The target was a HigA family addiction module antitoxin from Paraburkholderia tropica.

Target sequence: MAITHPTARIMSIRTSPPLHPGEILREHVLPALGHSIATAADELSVSRSRLAHVIHERTTLSCEMAIRIEKWLRNIPGGGTADQWISLQTAFDLWRAREKGIIGVQRLPDSAFRFR

Starting nanobody sequence: QVQLVESGGGSVQAGGSLRLSCVASGDFRRIVDLGWFRQAPGKEREGVAALRKVFGTTYYADSVKGRFTVSLDNAKNTVYLQMNSLKPEDTALYYCAAAKRFARITTDPEKYDYWGQGTQVTVSA

A model of the two together, with the target as the first chain:
């Protein structure tokens, strides 16, 4: 009987998603500053709509936005570098892509690496 | 609401090492910073180390820099304090603490919202 055990197959899928940078901005940064989305957008020199889309996880956090956030929080130790903010977005995107699944990729055999 | 439970304390000779653990339960996702504090008899509680959870940024008191290392295992919701080259003056009750506010990373105990019960570390000469 070849029964695939659901627990073993879904163990990595049952973990919580990585934190999205929008969640951190919405749940931690803005409340700590006491700033509205409109106020934060003015400080970041972006439109309110553009910032709201990031905060509500409707668009990815771009490299430009990550640099704006790094500069914005520069005087707050631990406010995050642009690289750190981008890494949060990348980790979330990879998690989403793995959940969706990628099929049809052929595994390269060991014999493909021949040196003489 | 977050509950913090420390473990790993004990007695060790000077120069020795200990690793403290702090297991967090409850609403851990909303925690921004984790910290280690200590209180020796007759002294004020003092900050030892702090860690910004999401970025892994660390901050240390001058008295422990180079000897202590704070780290986090997100899969286990557990923060660690690796204590090396221990001295008798490191003898104290050690507390784990957590903060939910996004502010500057700090070892100021007034900035921390949740506290564990403490674990005793005793370093003999």

All structures and outcomes described here were computed, and no affinity was measured.

The first design carried R52→Y/F102→L. In the starting nanobody, the initial baseline, R52 in CDR2 hydrogen-bonded to the backbone of target G78, and F102 in CDR3 lay against target H28, V29, L73 and G79. The design ranked about level with the baseline and was not kept. Y52 touched G78 without the hydrogen bond, L102 met target V29 and A32, and binder R104 and I105 lost contact with target P77. The contacts did not explain why these losses were tolerated.

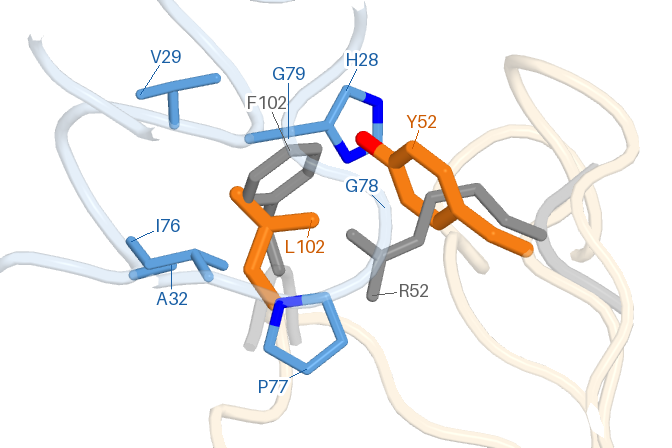
R52→Y/F102→L near target V29, A32 and G78, with old side chains in gray, new ones in orange and target residues in blue. The close-ups each come from a single predicted structure, whose polar contacts are dashed; the description keeps to bonds found in a majority of the models.

V54→R/F102→L paired the same leucine with a mutation in CDR2, where V54 rested on target I24 and L88. This combination was predicted to impair binding. It could not be placed reliably on the target, so its contacts were unknown. Since L102 had been tolerated alongside Y52, the likelier cause was a long, charged arginine facing hydrophobic side chains.

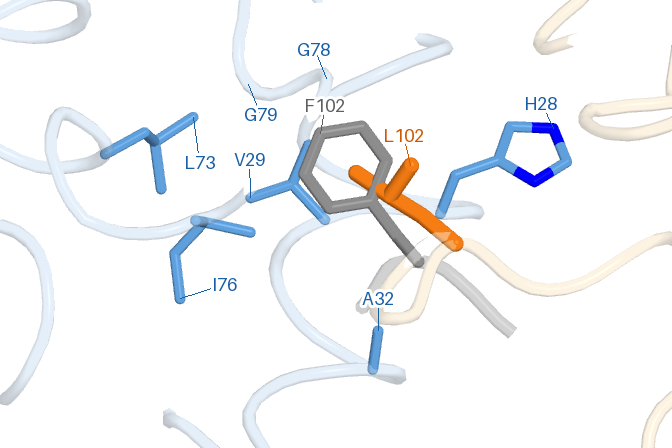
F102→L beside target H28, V29, A32 and L73.

F55→Y/I105→L altered the CDR2 ring that lay against target G80, Q84, W85 and L88, and the CDR3 residue that shared a backbone hydrogen bond with target P77. The design ranked worse, with no dependable binding geometry. A backbone bond need not depend on the side chain, so the tyrosine hydroxyl, which is costly to bury, may have been responsible.

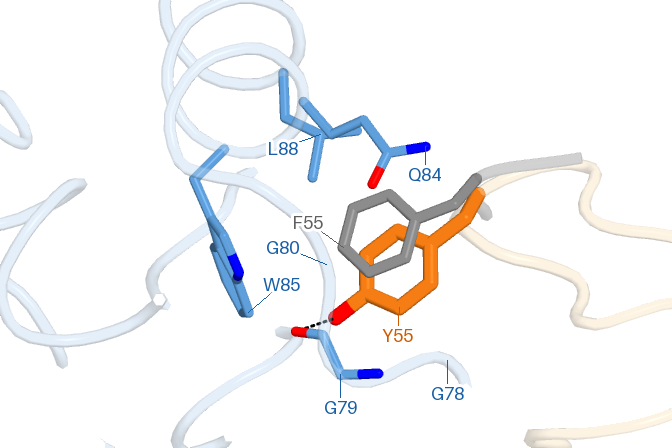
F55→Y beside target G80, Q84, W85 and L88.

In CDR1, R29 formed a salt bridge with target E23, hydrogen-bonded to the P17 backbone and leaned on L19, whereas T57 in CDR2 only grazed target Q84. Changing both, in R29→V/T57→L, was computed to be unfavorable and left the pose uncertain. Valine is short and uncharged, so the loss of arginine's polar contacts was a plausible cause.

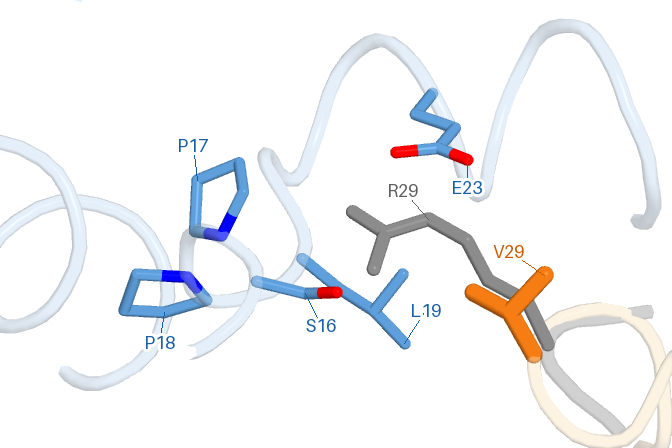
R29→V overlaid on the baseline pose, near target P17, L19 and E23.

V54→T/F102→Y introduced hydroxyls at the valine facing target I24 and L88 and at the ring facing target H28 and V29. Binding was predicted to weaken. No trustworthy complex emerged, but either hydroxyl might have had to shed water without gaining a hydrogen-bond partner.

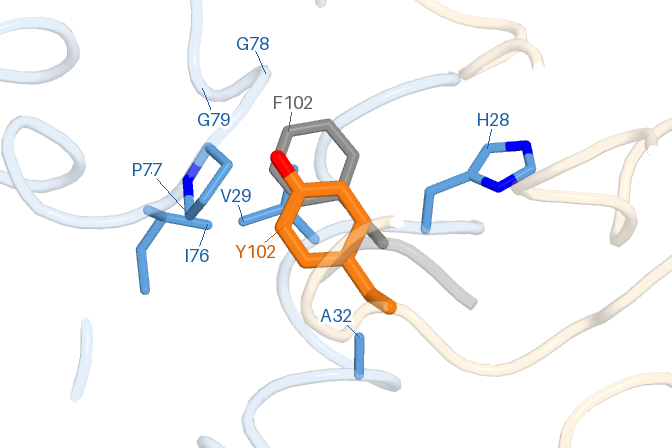
F102→Y beside target H28, V29, A32 and G79.

R29→V/F102→M removed the arginine paired with target E23 and the aromatic ring beside target H28. The mutations were predicted to be damaging, and the interface was unresolved. Flexible methionine may have packed less firmly, although losing the salt bridge could have sufficed.

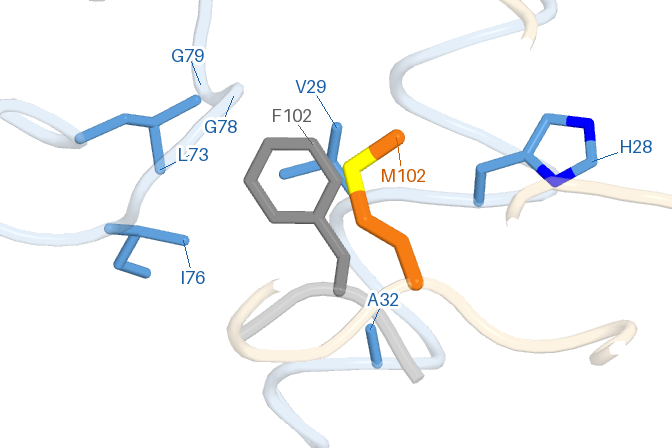
F102→M beside target H28, V29, A32 and L73.

R30→F/F55→E replaced a CDR1 arginine that skimmed target E27 and H28, together with the phenylalanine against target W85 and L88. It ranked worse than the baseline and had no well-defined pose. Placing a carboxylate on that largely nonpolar patch probably mattered more than changing the peripheral arginine.

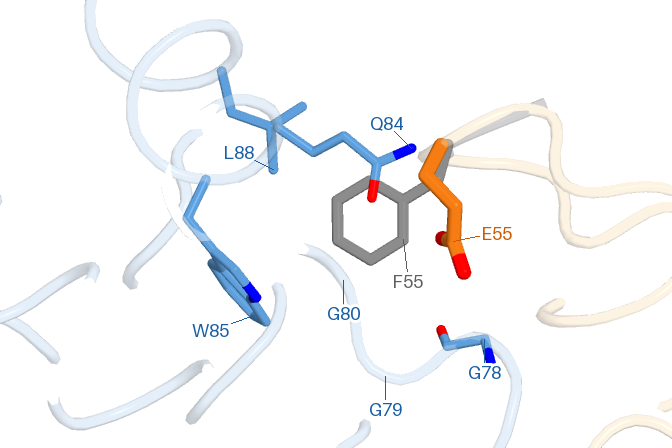
F55→E overlaid on the baseline pose, near target Q84, W85 and L88.

In V54→P/F102→V, the residues touching target I24 and L88 and target H28 and V29, respectively, both stayed nonpolar. The pair was computed to be unfavorable, and no contacts could be assigned. Proline may have distorted CDR2, and valine may have been too small for the space the ring had filled.

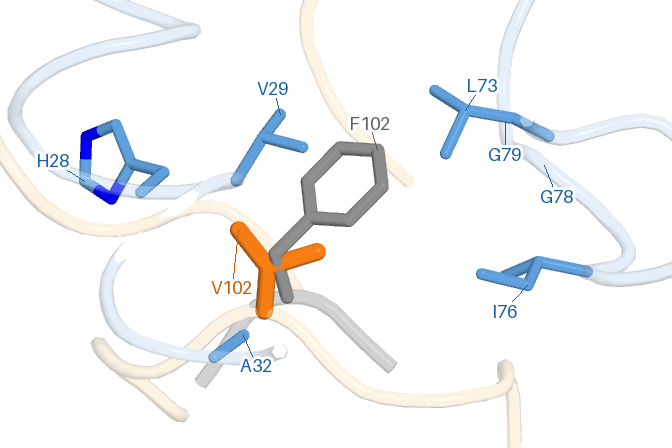
F102→V overlaid on the baseline pose, near target H28, V29 and A32.

V32→H/F55→Y changed binder V32, a CDR1 residue resting on target H28, and the ring next to target W85. Weaker binding was predicted, without a reliable placement. This again cast suspicion on tyrosine at position 55, though the larger histidine could also have crowded target H28.

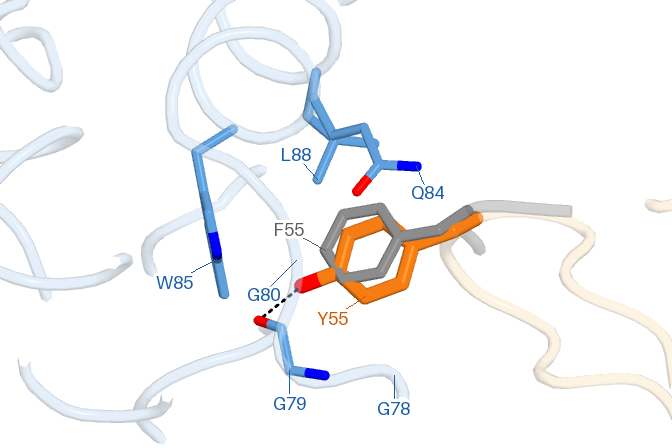
F55→Y with target G80, Q84, W85 and L88.

F55→N/F102→I exchanged both interface phenylalanines, one against target W85 and L88 and the other against target H28 and V29. The exchange was predicted to impair binding and left the nanobody's orientation in doubt. A small polar amide probably covered the first patch poorly, and isoleucine, branched close to the backbone, may have fitted the second awkwardly.

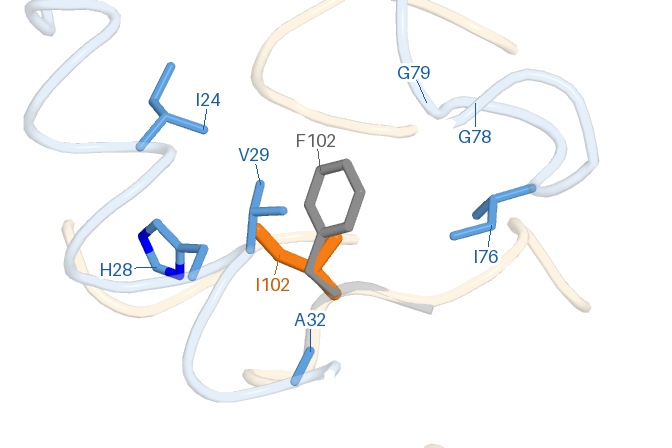
F102→I overlaid on the baseline pose, near target I24, H28 and V29.

R30→N/F55→L mutated the arginine at the edge of target E27 and H28 and the ring spanning target G80, Q84, W85 and L88. The design ranked worse and yielded no credible complex. If the peripheral mutation mattered little, hydrophobicity alone was not enough at position 55, and size or shape also counted.

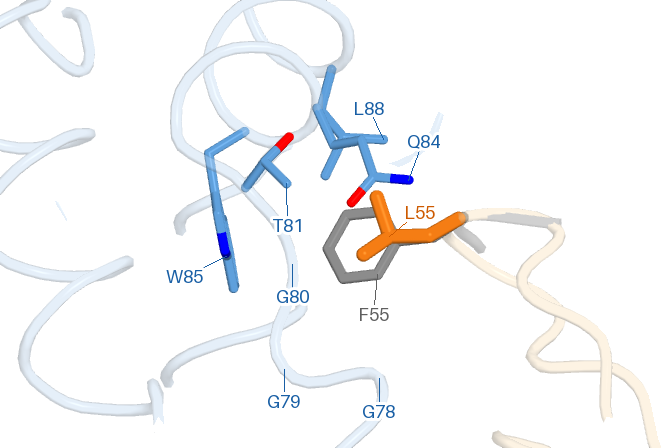
F55→L overlaid on the baseline pose, near target G80, Q84, W85 and L88.

R29→K/F102→W kept a positive charge where arginine bridged to target E23 and enlarged the ring against target H28 and V29. The combination was computed to be unfavorable, and its contacts could not be established. Lysine lacks arginine's forked guanidinium group and may have been unable to engage target E23 and the P17 backbone at once, though the effects of the two mutations were not separated.

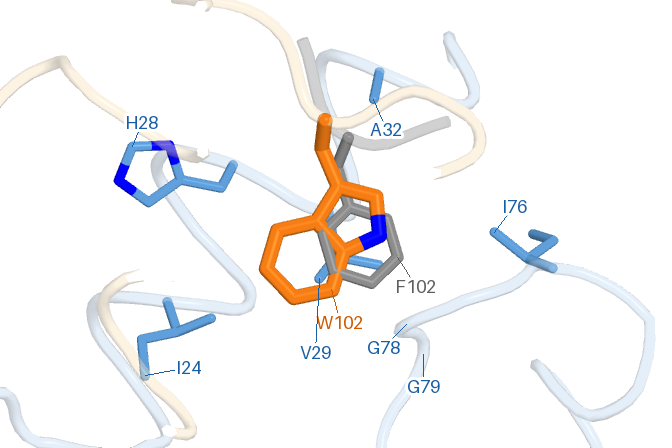
F102→W beside target I24, H28, V29 and A32.

R29→M/F102→Y revisited the same two residues, which touched target P17, L19 and E23 and target H28, V29, L73 and G79. It was predicted to weaken binding, and no convincing arrangement was found. Methionine offers length but cannot form a salt bridge, which may explain the result with or without a penalty from the tyrosine hydroxyl.

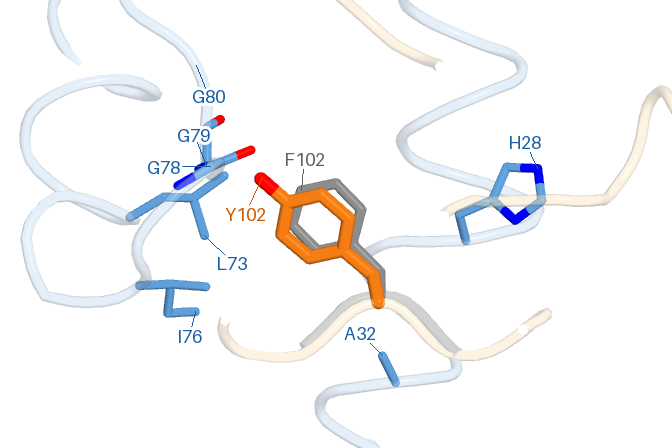
F102→Y overlaid on the baseline pose, near target H28, A32, L73 and G79.

Both mutations in F55→M/T57→R lay in CDR2 near target Q84, which F55 pressed against and T57 only brushed. Together they were predicted to be damaging, with no settled pose. Methionine may have covered the patch less well than the ring, or arginine may have been too bulky beside the target helix.

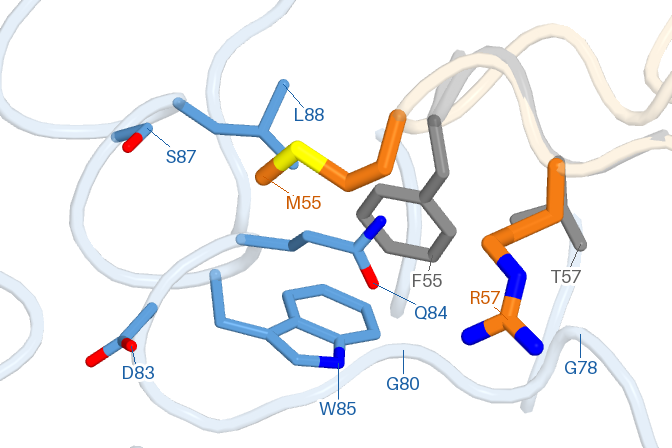
F55→M/T57→R overlaid on the baseline pose, near target D83, Q84, W85 and L88.

R29→Y/R30→I replaced adjacent CDR1 arginines, the first paired with target E23 and the second in light contact with target E27 and H28. The design ranked worse, and its interface could not be defined. Removing two positive charges beside two target glutamates probably cost electrostatic attraction, including the salt bridge.

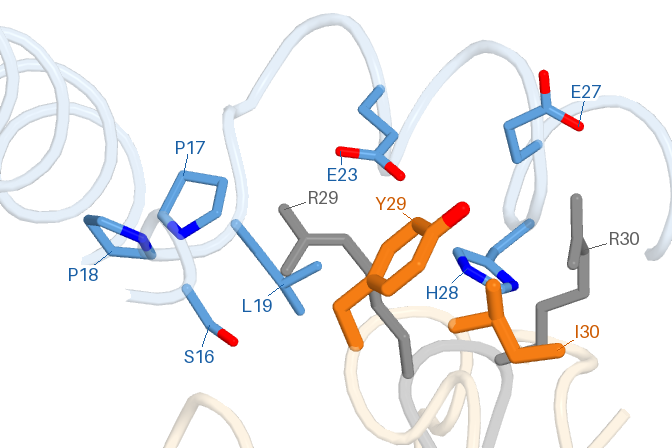
R29→Y/R30→I beside target P17, L19, E23, E27 and H28.

F102→W/I105→L was confined to CDR3, where F102 met target H28, V29, L73 and G79, and I105 both rested on target P77 and hydrogen-bonded to its backbone. It was predicted to improve binding greatly and became the baseline. W102 kept H28 and V29 and reached target I24 instead of L73 and G79, while L105 retained only the backbone bond. The larger indole may have covered the target helix more fully, although neither mutation was tested alone. Each had appeared in a design that ranked worse, suggesting that their earlier partners, R29→K and F55→Y, had been harmful or that the two CDR3 mutations needed each other.

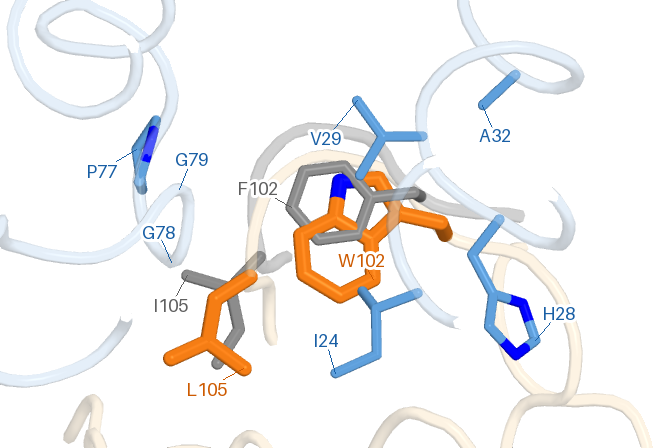
F102→W/I105→L beside target I24, H28, V29 and P77.

On this baseline, F55→T/R104→F changed the ring against target G80, Q84, W85 and L88 and a CDR3 arginine lying on target P77. The design ranked far worse and could not be positioned with any certainty. Small, polar threonine probably left the nonpolar patch uncovered, consistent with every other design lacking F55, though F104 may have contributed.

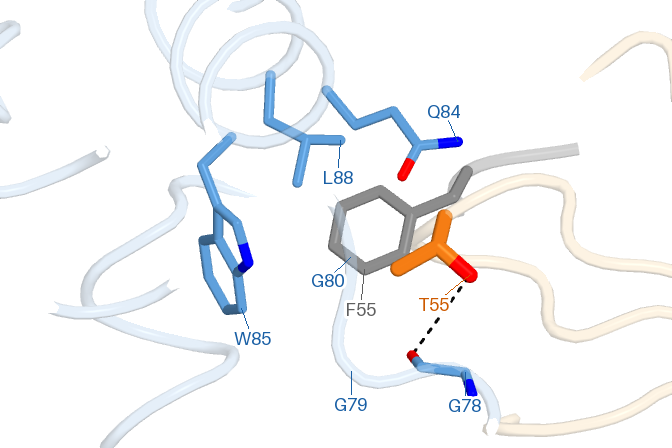
F55→T beside target G80, Q84, W85 and L88.

V54→A/R104→P shortened the CDR2 valine, which now rested on target I24, and replaced the arginine on target P77. The pair was predicted to strengthen binding and was kept. A54 only grazed target I24 and L88, P104 lay against target I76 as well as P77, and binder R29 gained a hydrogen bond to the target P18 backbone. Proline may have stiffened CDR3 while adding nonpolar contact, but its share of the gain could not be separated from alanine's.

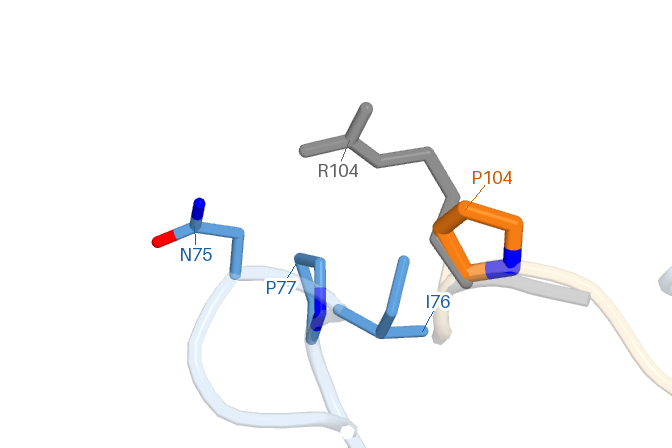
R104→P beside target N75, I76 and P77.

The best design overall therefore carried V54→A/F102→W/R104→P/I105→L. It ranked far better than the starting nanobody, and its interface was predicted with confidence.

Final nanobody sequence: QVQLVESGGGSVQAGGSLRLSCVASGDFRRIVDLGWFRQAPGKEREGVAALRKAFGTTYYADSVKGRFTVSLDNAKNTVYLQMNSLKPEDTALYYCAAAKRWAPLTTDPEKYDYWGQGTQVTVSA

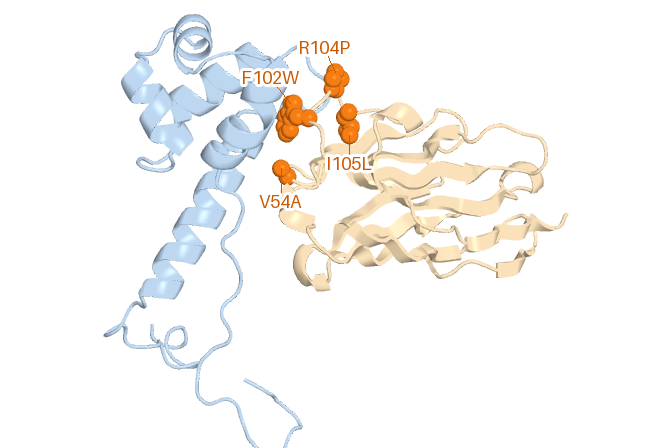
The final complex, with the target in pale blue, the binder in pale orange and the side chains that differ from the start as orange spheres.

The predictions favored a binder built around three side chains. Arginine at position 29 paired with target E23 and hydrogen-bonded to the P17 and P18 backbone, and phenylalanine at 55 covered target G80, Q84, W85 and L88. A large hydrophobic residue at 102, best as tryptophan alongside L105, lay on target I24, H28, V29 and A32. Around these, binder R52, P104 and L105 held the target loop from I76 to G78 through packing and hydrogen bonds to its backbone, binder V32 rested on target H28, and binder T57 hydrogen-bonded to target Q84. Position 54 suited a small nonpolar residue, alanine or valine.

The predictions disfavored every design that replaced R29 or F55, even with lysine or tyrosine, as well as those with arginine, threonine or proline at 54, or tyrosine, methionine, valine or isoleucine at 102. Because all mutations were made in pairs, these preferences for single positions remained inferences.